The target is an SH3b domain-containing protein from Enterococcus.

Target sequence: MSKTNTPSRPLLKGENLPNKGTYKFTVATNVRTKPGLGHSVVAVYHSGDTITYIGKVIADGYVWLKYISGSGKVRYVAVV

Starting nanobody sequence: EVQLVESGGGLVQPGGSLTLSCAASGFTIRGNGAAWYRQAPGKKRELVAGITIDGEAFYMDSVKGRFTISRDNAKNSVYLQMNSLRAEDTAVYYCATSSGGSEKQFNVWGQGTLVTVSS

Predicted complex (target, then binder):
Amino acid sequence: MSKTNTPSRPLLKGENLPNKGTYKFTVATNVRTKPGLGHSVVAVYHSGDTITYIGKVIADGYVWLKYISGSGKVRYVAVV
Amino acid sequence: EVQLVESGGGLVQPGGSLTLSCAASGFTIRGNGAAWYRQAPGKKRELVAGITIDGEAFYMDSVKGRFTISRDNAKNSVYLQMNSLRAEDTAVYYCATSSGGSEKQFNVWGQGTLVTVSS
Repeated sequence: MSKTNTPSRPLLKGENLPNKGTYKFTVATNVRTKPGLGHSVVAVYHSGDTITYIGKVIADGYVWLKYISGSGKVRYVAVV
Repeated sequence: EVQLVESGGGLVQPGGSLTLSCAASGFTIRGNGAAWYRQAPGKKRELVAGITIDGEAFYMDSVKGRFTISRDNAKNSVYLQMNSLRAEDTAVYYCATSSGGSEKQFNVWGQGTLVTVSS
């Protein structure tokens, strides 16, 4: 008998993270101005760095974490 | 030279209110984001509220509707109004911002102010 709570598709990495929280990078990760691979890179986080993020969005097959930068702008990083 | 100084912490009963203030010196907060974080005993520091240069505010879910972050660029200050306080809000509260427009998160921190909510 199949399980009724099995997801209909595999979850993207980070899809089950809380909508807000703390995230530790496991690989070097580009910081982008909008969610998606086609948007400008403005910085790079390194493995071991952390952020406190304020939201999640899905774009281009990734979960993107949204945070407030020191410059007071909204920035995005993909969970990989 | 660059400093953030928090004030307004103290002991308060559940259901009470406090206003936290954060004054910047040696730089201006205009052109930078700001945030309040807190750290309860035995827990990791967590973001409570953040505010963009355009004044858009963001909150952790457990404080939304009870806490309000604001900024006053003319007074070079950031505020956290805390209403309907609960025991679980007990923590050291830290103000954070940046100098120099970093694309990473905040690099200027205050020393913290203790808020104790106890019946």

Every structure described here, like every gain, loss or neutral result, is computed rather than measured.

## Variant 1: Q105P

Swapping Gln105 in the binder's CDR3 for proline lowers predicted affinity. Glutamine lies against target Ile51, Thr52 and Tyr67, and hydrogen-bonds to Thr52, the Ile68 backbone and, through its own backbone, Tyr45. Proline, with neither a side-chain amide nor a backbone NH, only touches Tyr45. Losing that network probably explains the drop, and the starting design remains the running best.

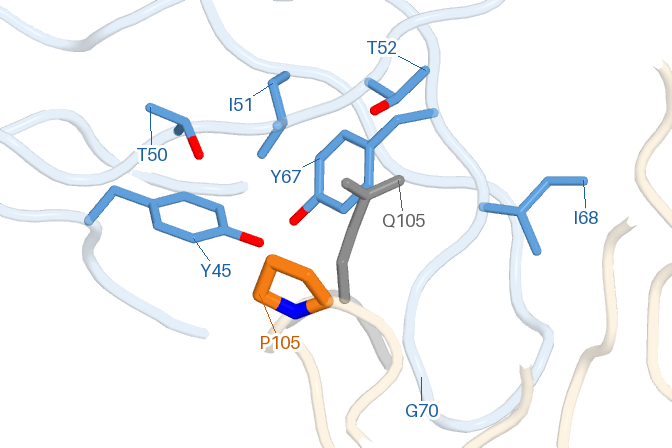
Q105P near target Tyr45, Thr52 and Tyr67, with the old side chain gray, the new one orange and target residues blue. Each close-up shows one of several predicted models, with close polar atoms joined by dashes; the text counts only contacts that most of the models share.

## Variant 2: F106H

Predicted affinity falls sharply with F106H, also in CDR3. Phe106 rests on target Ile68 and Gly70, whereas the histidine variant cannot be placed reliably on the target. A smaller, more polar ring may suit this nonpolar patch poorly.

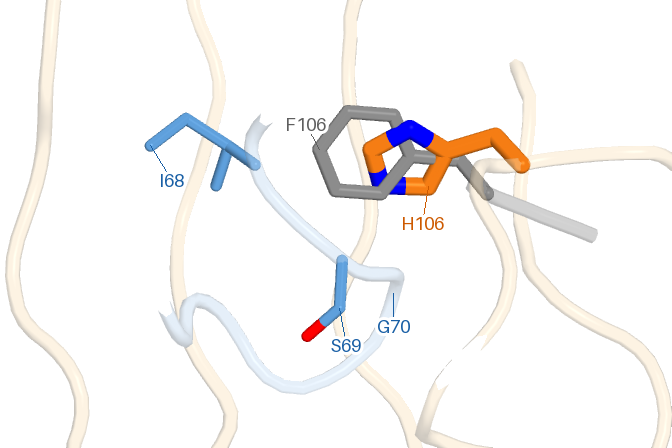
F106H beside target Ile68, Ser69 and Gly70.

## Variant 3: G33Q

With G33Q in CDR1, predicted affinity decreases. A backbone hydrogen bond to target Gly70 gives way to one from the glutamine side chain to the target's Ile68 backbone. The binder shifts, and its Ile53 loses a backbone bond to target Gly72. The added bulk seems to fit only at a cost to other contacts.

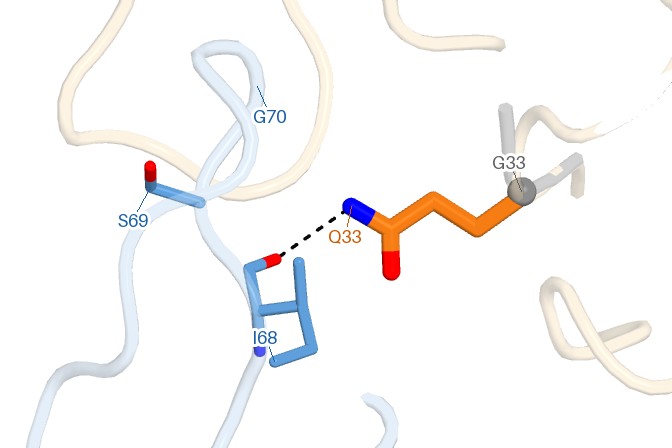
G33Q near target Ile68 and Gly70, with the old binder laid onto the new pose.

## Variant 4: K104M

The CDR3 swap K104M leaves predicted affinity about the same and is not kept. Methionine replaces lysine's hydrogen bond to the target's Val44 backbone with packing against that residue. Contact with target Tyr45 and a backbone bond to Gly70 persist, suggesting that the positive charge is dispensable.

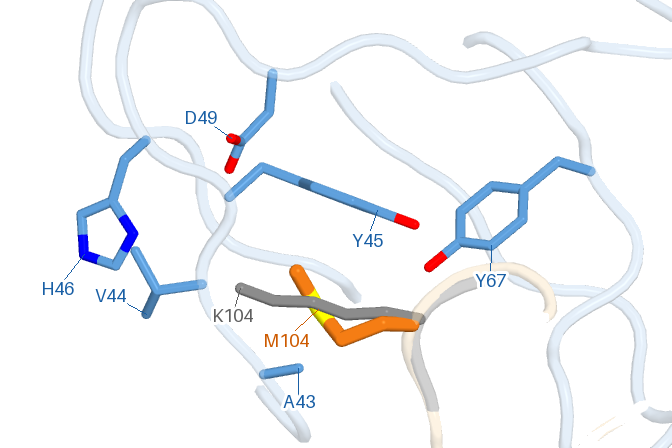
K104M alongside target Val44 and Tyr45.

## Variant 5: F58L

In CDR2, F58L reduces predicted affinity. The phenyl ring spans target Ile54, Lys66, Ile68 and Val74, but leucine reaches only Lys66. Although contacts around target Lys20 also rearrange, the likeliest cause is poorer coverage of this largely hydrophobic surface.

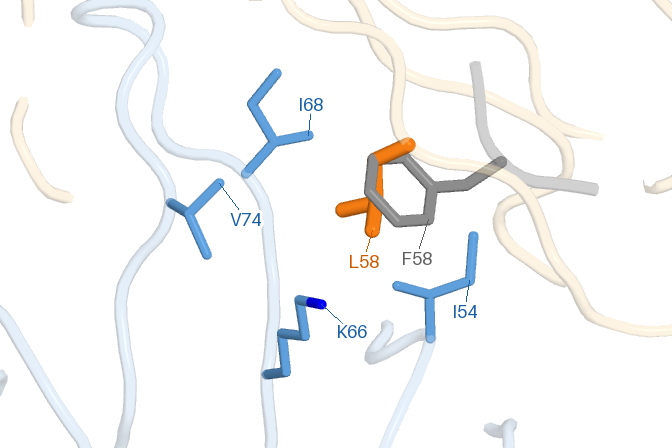
F58L among target Ile54, Lys66, Ile68 and Val74.

## Variant 6: S102L

Predicted affinity holds steady with S102L in CDR3, so serine stays. Both residues bond backbone to backbone with target Gly70 and Ser71, which may be why the side chain matters little. The Leu102 backbone adds bonds to target Ser69 and Ser71, while binder Phe106 loses contact with target Ile68.

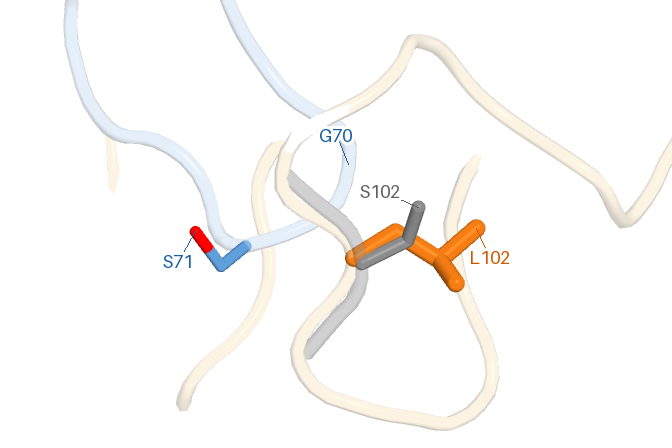
S102L next to target Gly70 and Ser71.

## Variant 7: Q105I

When the binder's Gln105 becomes isoleucine, predicted affinity falls. Isoleucine retains the backbone bond to target Tyr45 and the packing against Ile51 and Tyr67, but loses all contact with target Thr52 and the bond to Ile68. Together with proline, this points to a need for glutamine's polar amide.

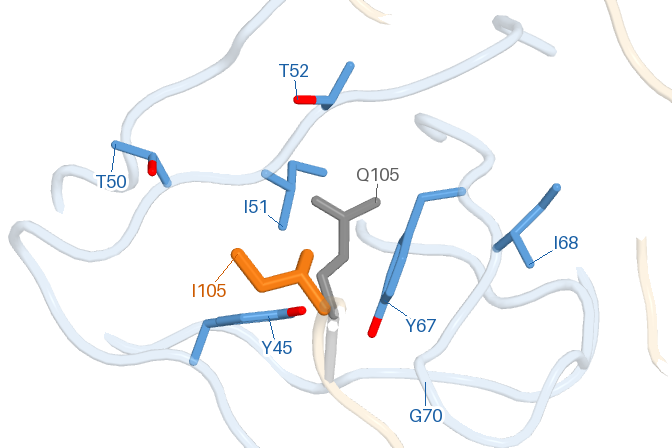
Q105I with target Tyr45, Ile51, Thr52, Tyr67 and Ile68.

## Variant 8: F106Q

F106Q brings a large decrease in predicted affinity. With the ring that covered target Ile68 and Gly70 gone, no dependable bound arrangement emerges. Glutamine and histidine are both more polar than phenylalanine, so this position appears to need a hydrophobic face.

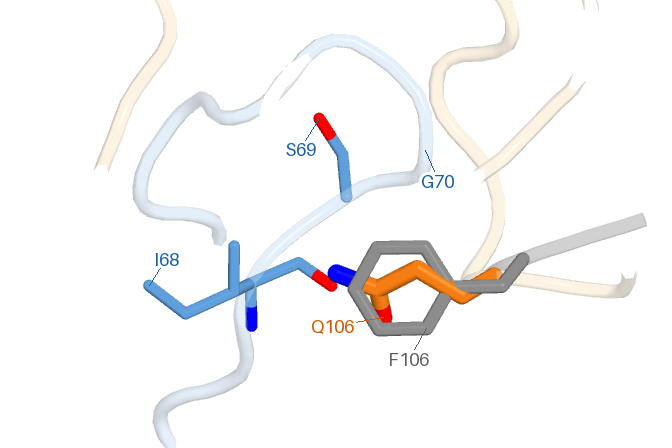
F106Q beside target Ile68, Ser69 and Gly70.

## Variant 9: S98L

Predicted affinity drops steeply with S98L in CDR3. Serine sits against target Gly70, and the leucine variant's placement is uncertain. Because glycine has no side chain, serine is close to the target's backbone, where leucine may not fit.

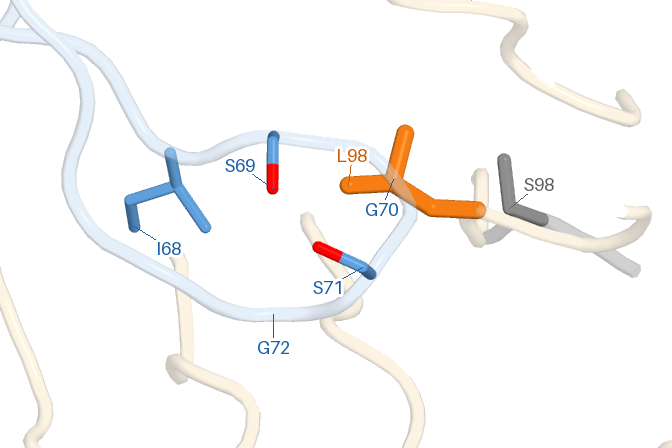
S98L near target Ile68 through Gly72, with the variant laid onto the earlier design's pose.

## Variant 10: E103D

Shortening an acidic CDR3 side chain with E103D raises predicted affinity, and this variant becomes the running best. Like glutamate, aspartate touches target Val42, bonds through its backbone to Tyr67 and forms a salt bridge with Arg75. The backbone of binder Ser102 gains a bond to target Ser69. That bond also appears in the neutral S102L, so the contacts do not fully explain the gain; a less flexible side chain may hold the salt bridge at lower cost.

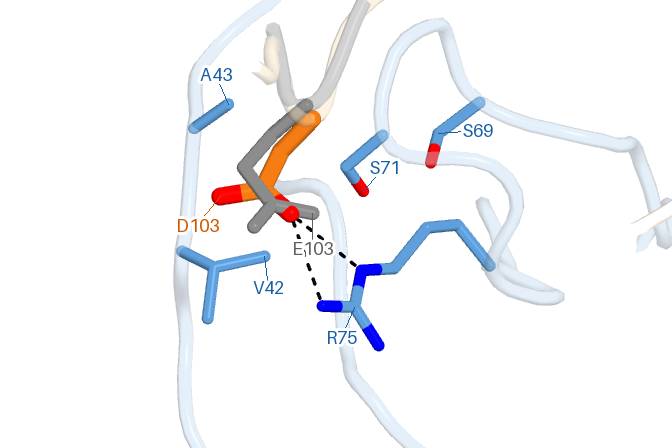
E103D near target Val42, Ser69 and Arg75.

## Variant 11: S102T

Added on top of E103D, S102T makes no appreciable difference to predicted affinity and is set aside. Threonine preserves the backbone's bonds to target Ser69, Gly70 and Ser71 and adds packing against Gly70. Again, the main chain seems to do the work.

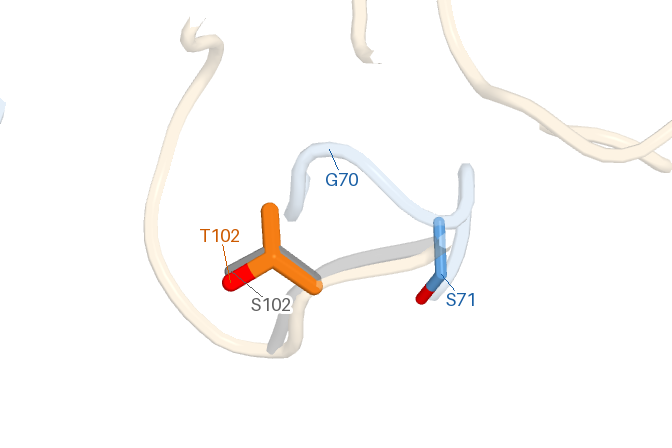
S102T next to target Gly70 and Ser71.

## Variant 12: S98H

Histidine in place of the binder's Ser98 sends predicted affinity far below the running best. No trustworthy complex is obtained, so new contacts cannot be read. A rigid ring plausibly crowds the spot where serine meets target Gly70.

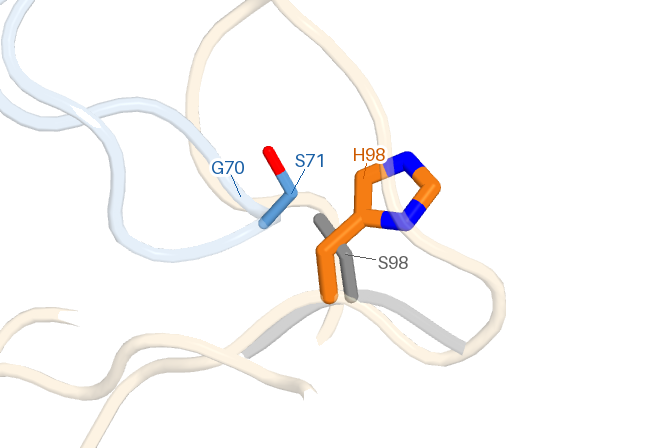
S98H facing target Gly70 and Ser71.

## Variant 13: D103L

Predicted affinity decreases greatly with D103L. Leucine touches only target Ala43, giving up the Arg75 salt bridge, the Val42 packing and the Tyr67 bond. Binder Ser102 also loses its bond to target Ser69. Since leucine resembles aspartate in shape, the missing carboxylate is probably the main cost.

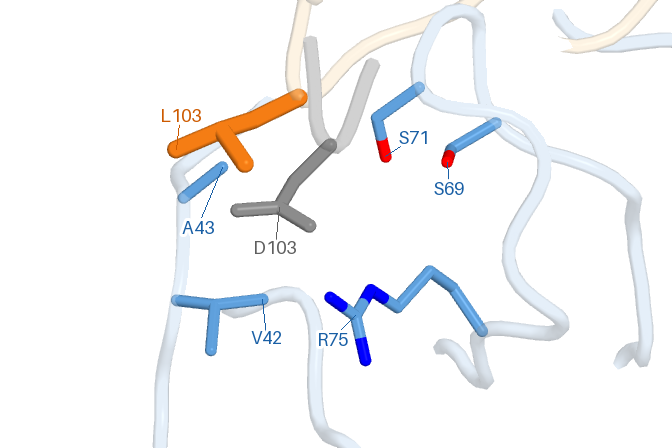
D103L near target Val42, Ala43 and Arg75.

## Variant 14: S98N

With S98N, predicted affinity falls a long way. Serine's contact with target Gly70 has no counterpart to inspect, as the variant's binding mode is unresolved. Asparagine is polar and only modestly larger, yet fares like leucine and histidine, which suggests that size is the constraint.

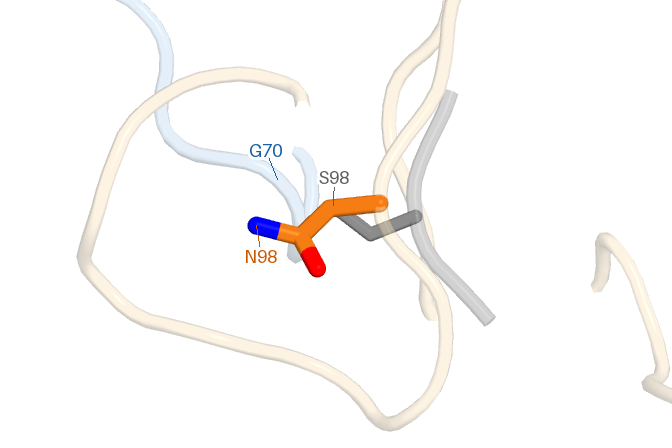
S98N opposite target Gly70.

## Variant 15: T52I

Changing the binder's own Thr52, in CDR2, to isoleucine decreases predicted affinity. Threonine only grazes target Ile68, Gly72 and Val74, while isoleucine packs against Ile68 and Gly72. These contacts do not explain the loss, but they show that extra packing need not help.

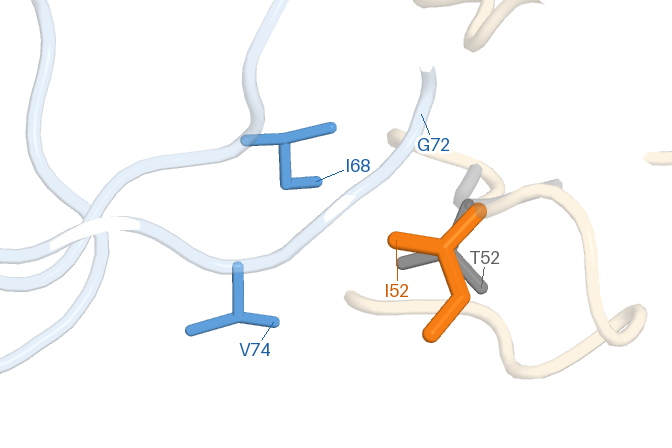
Binder T52I near target Ile68, Gly72 and Val74.

## Variant 16: F58Y

Predicted affinity increases with F58Y, which joins E103D in the running best. Tyrosine keeps the ring against target Ile54, Lys66 and Ile68, and its hydroxyl adds a hydrogen bond to Lys66. The benefit likely comes from gaining a polar contact while preserving the coverage that leucine loses.

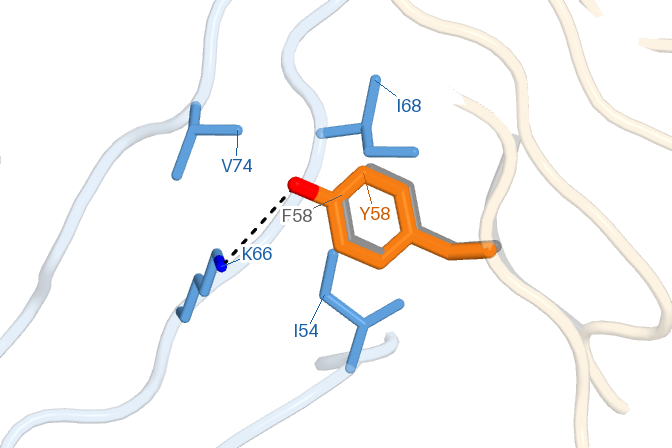
F58Y among target Ile54, Lys66, Ile68 and Val74.

## Variant 17: I53G

I53G removes a CDR2 side chain, and predicted affinity rises, so the swap is carried forward. Glycine loses the packing against target Gly72 but keeps the backbone bond to it. Elsewhere, binder Met60 now touches target Lys20, and binder Asp103 bonds to target Ser71. Binder Ser102 loses its bonds to the target's Ser69 and Ser71 side chains, and binder Gln105 its packing against target Thr52. Glycine may let the loops settle more comfortably, though no single contact accounts for the gain.

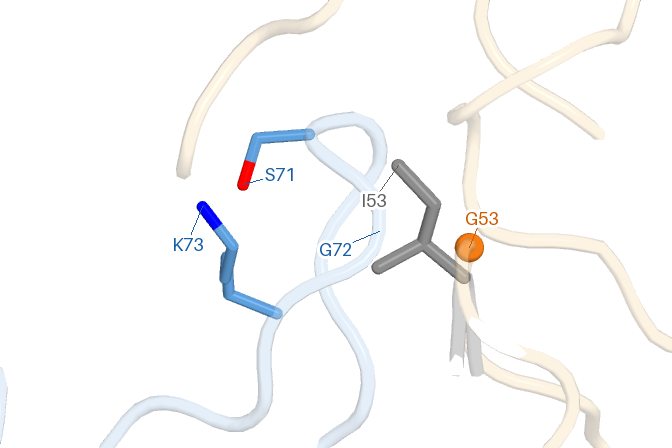
I53G beside target Ser71, Gly72 and Lys73.

## The resulting design

The best design overall combines E103D, F58Y and I53G. Its predicted affinity is far above that of the start, and its interface is modelled with confidence.

Final sequence: EVQLVESGGGLVQPGGSLTLSCAASGFTIRGNGAAWYRQAPGKKRELVAGITGDGEAYYMDSVKGRFTISRDNAKNSVYLQMNSLRAEDTAVYYCATSSGGSDKQFNVWGQGTLVTVSS

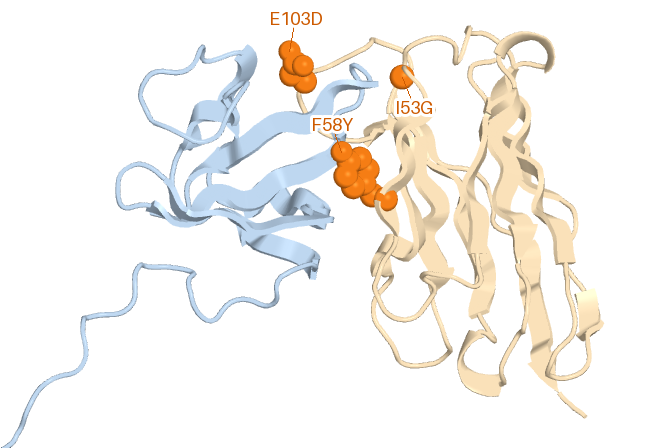
The whole final complex, with the target pale blue, the binder pale orange and the side chains changed from the start as orange spheres.

## What this target wants

The predictions favor a binder that fits closely around target Ile68 through Gly72. Binder Gly33, Gly53, Ser102 and Lys104 hold this stretch through backbone hydrogen bonds. Glycine is preferred over the alternatives tried at 33 and 53, while 102 and 104 tolerate the swaps tested.

Among binder side chains, the predictions favor a small serine at 98 against target Gly70, a short acid at 103 for target Arg75, and glutamine at 105 to bond with target Thr52 and Ile68. They also favor two aromatic rings: phenylalanine at 106 over target Ile68 and Gly70, and tyrosine at 58, whose hydroxyl reaches target Lys66.

The binder changes predicted to cost most are extra bulk at 98, polar replacements at 106 and loss of the acid at 103. Glutamine at 33, isoleucine at 52, leucine at 58, and proline or isoleucine at 105 are also disfavored.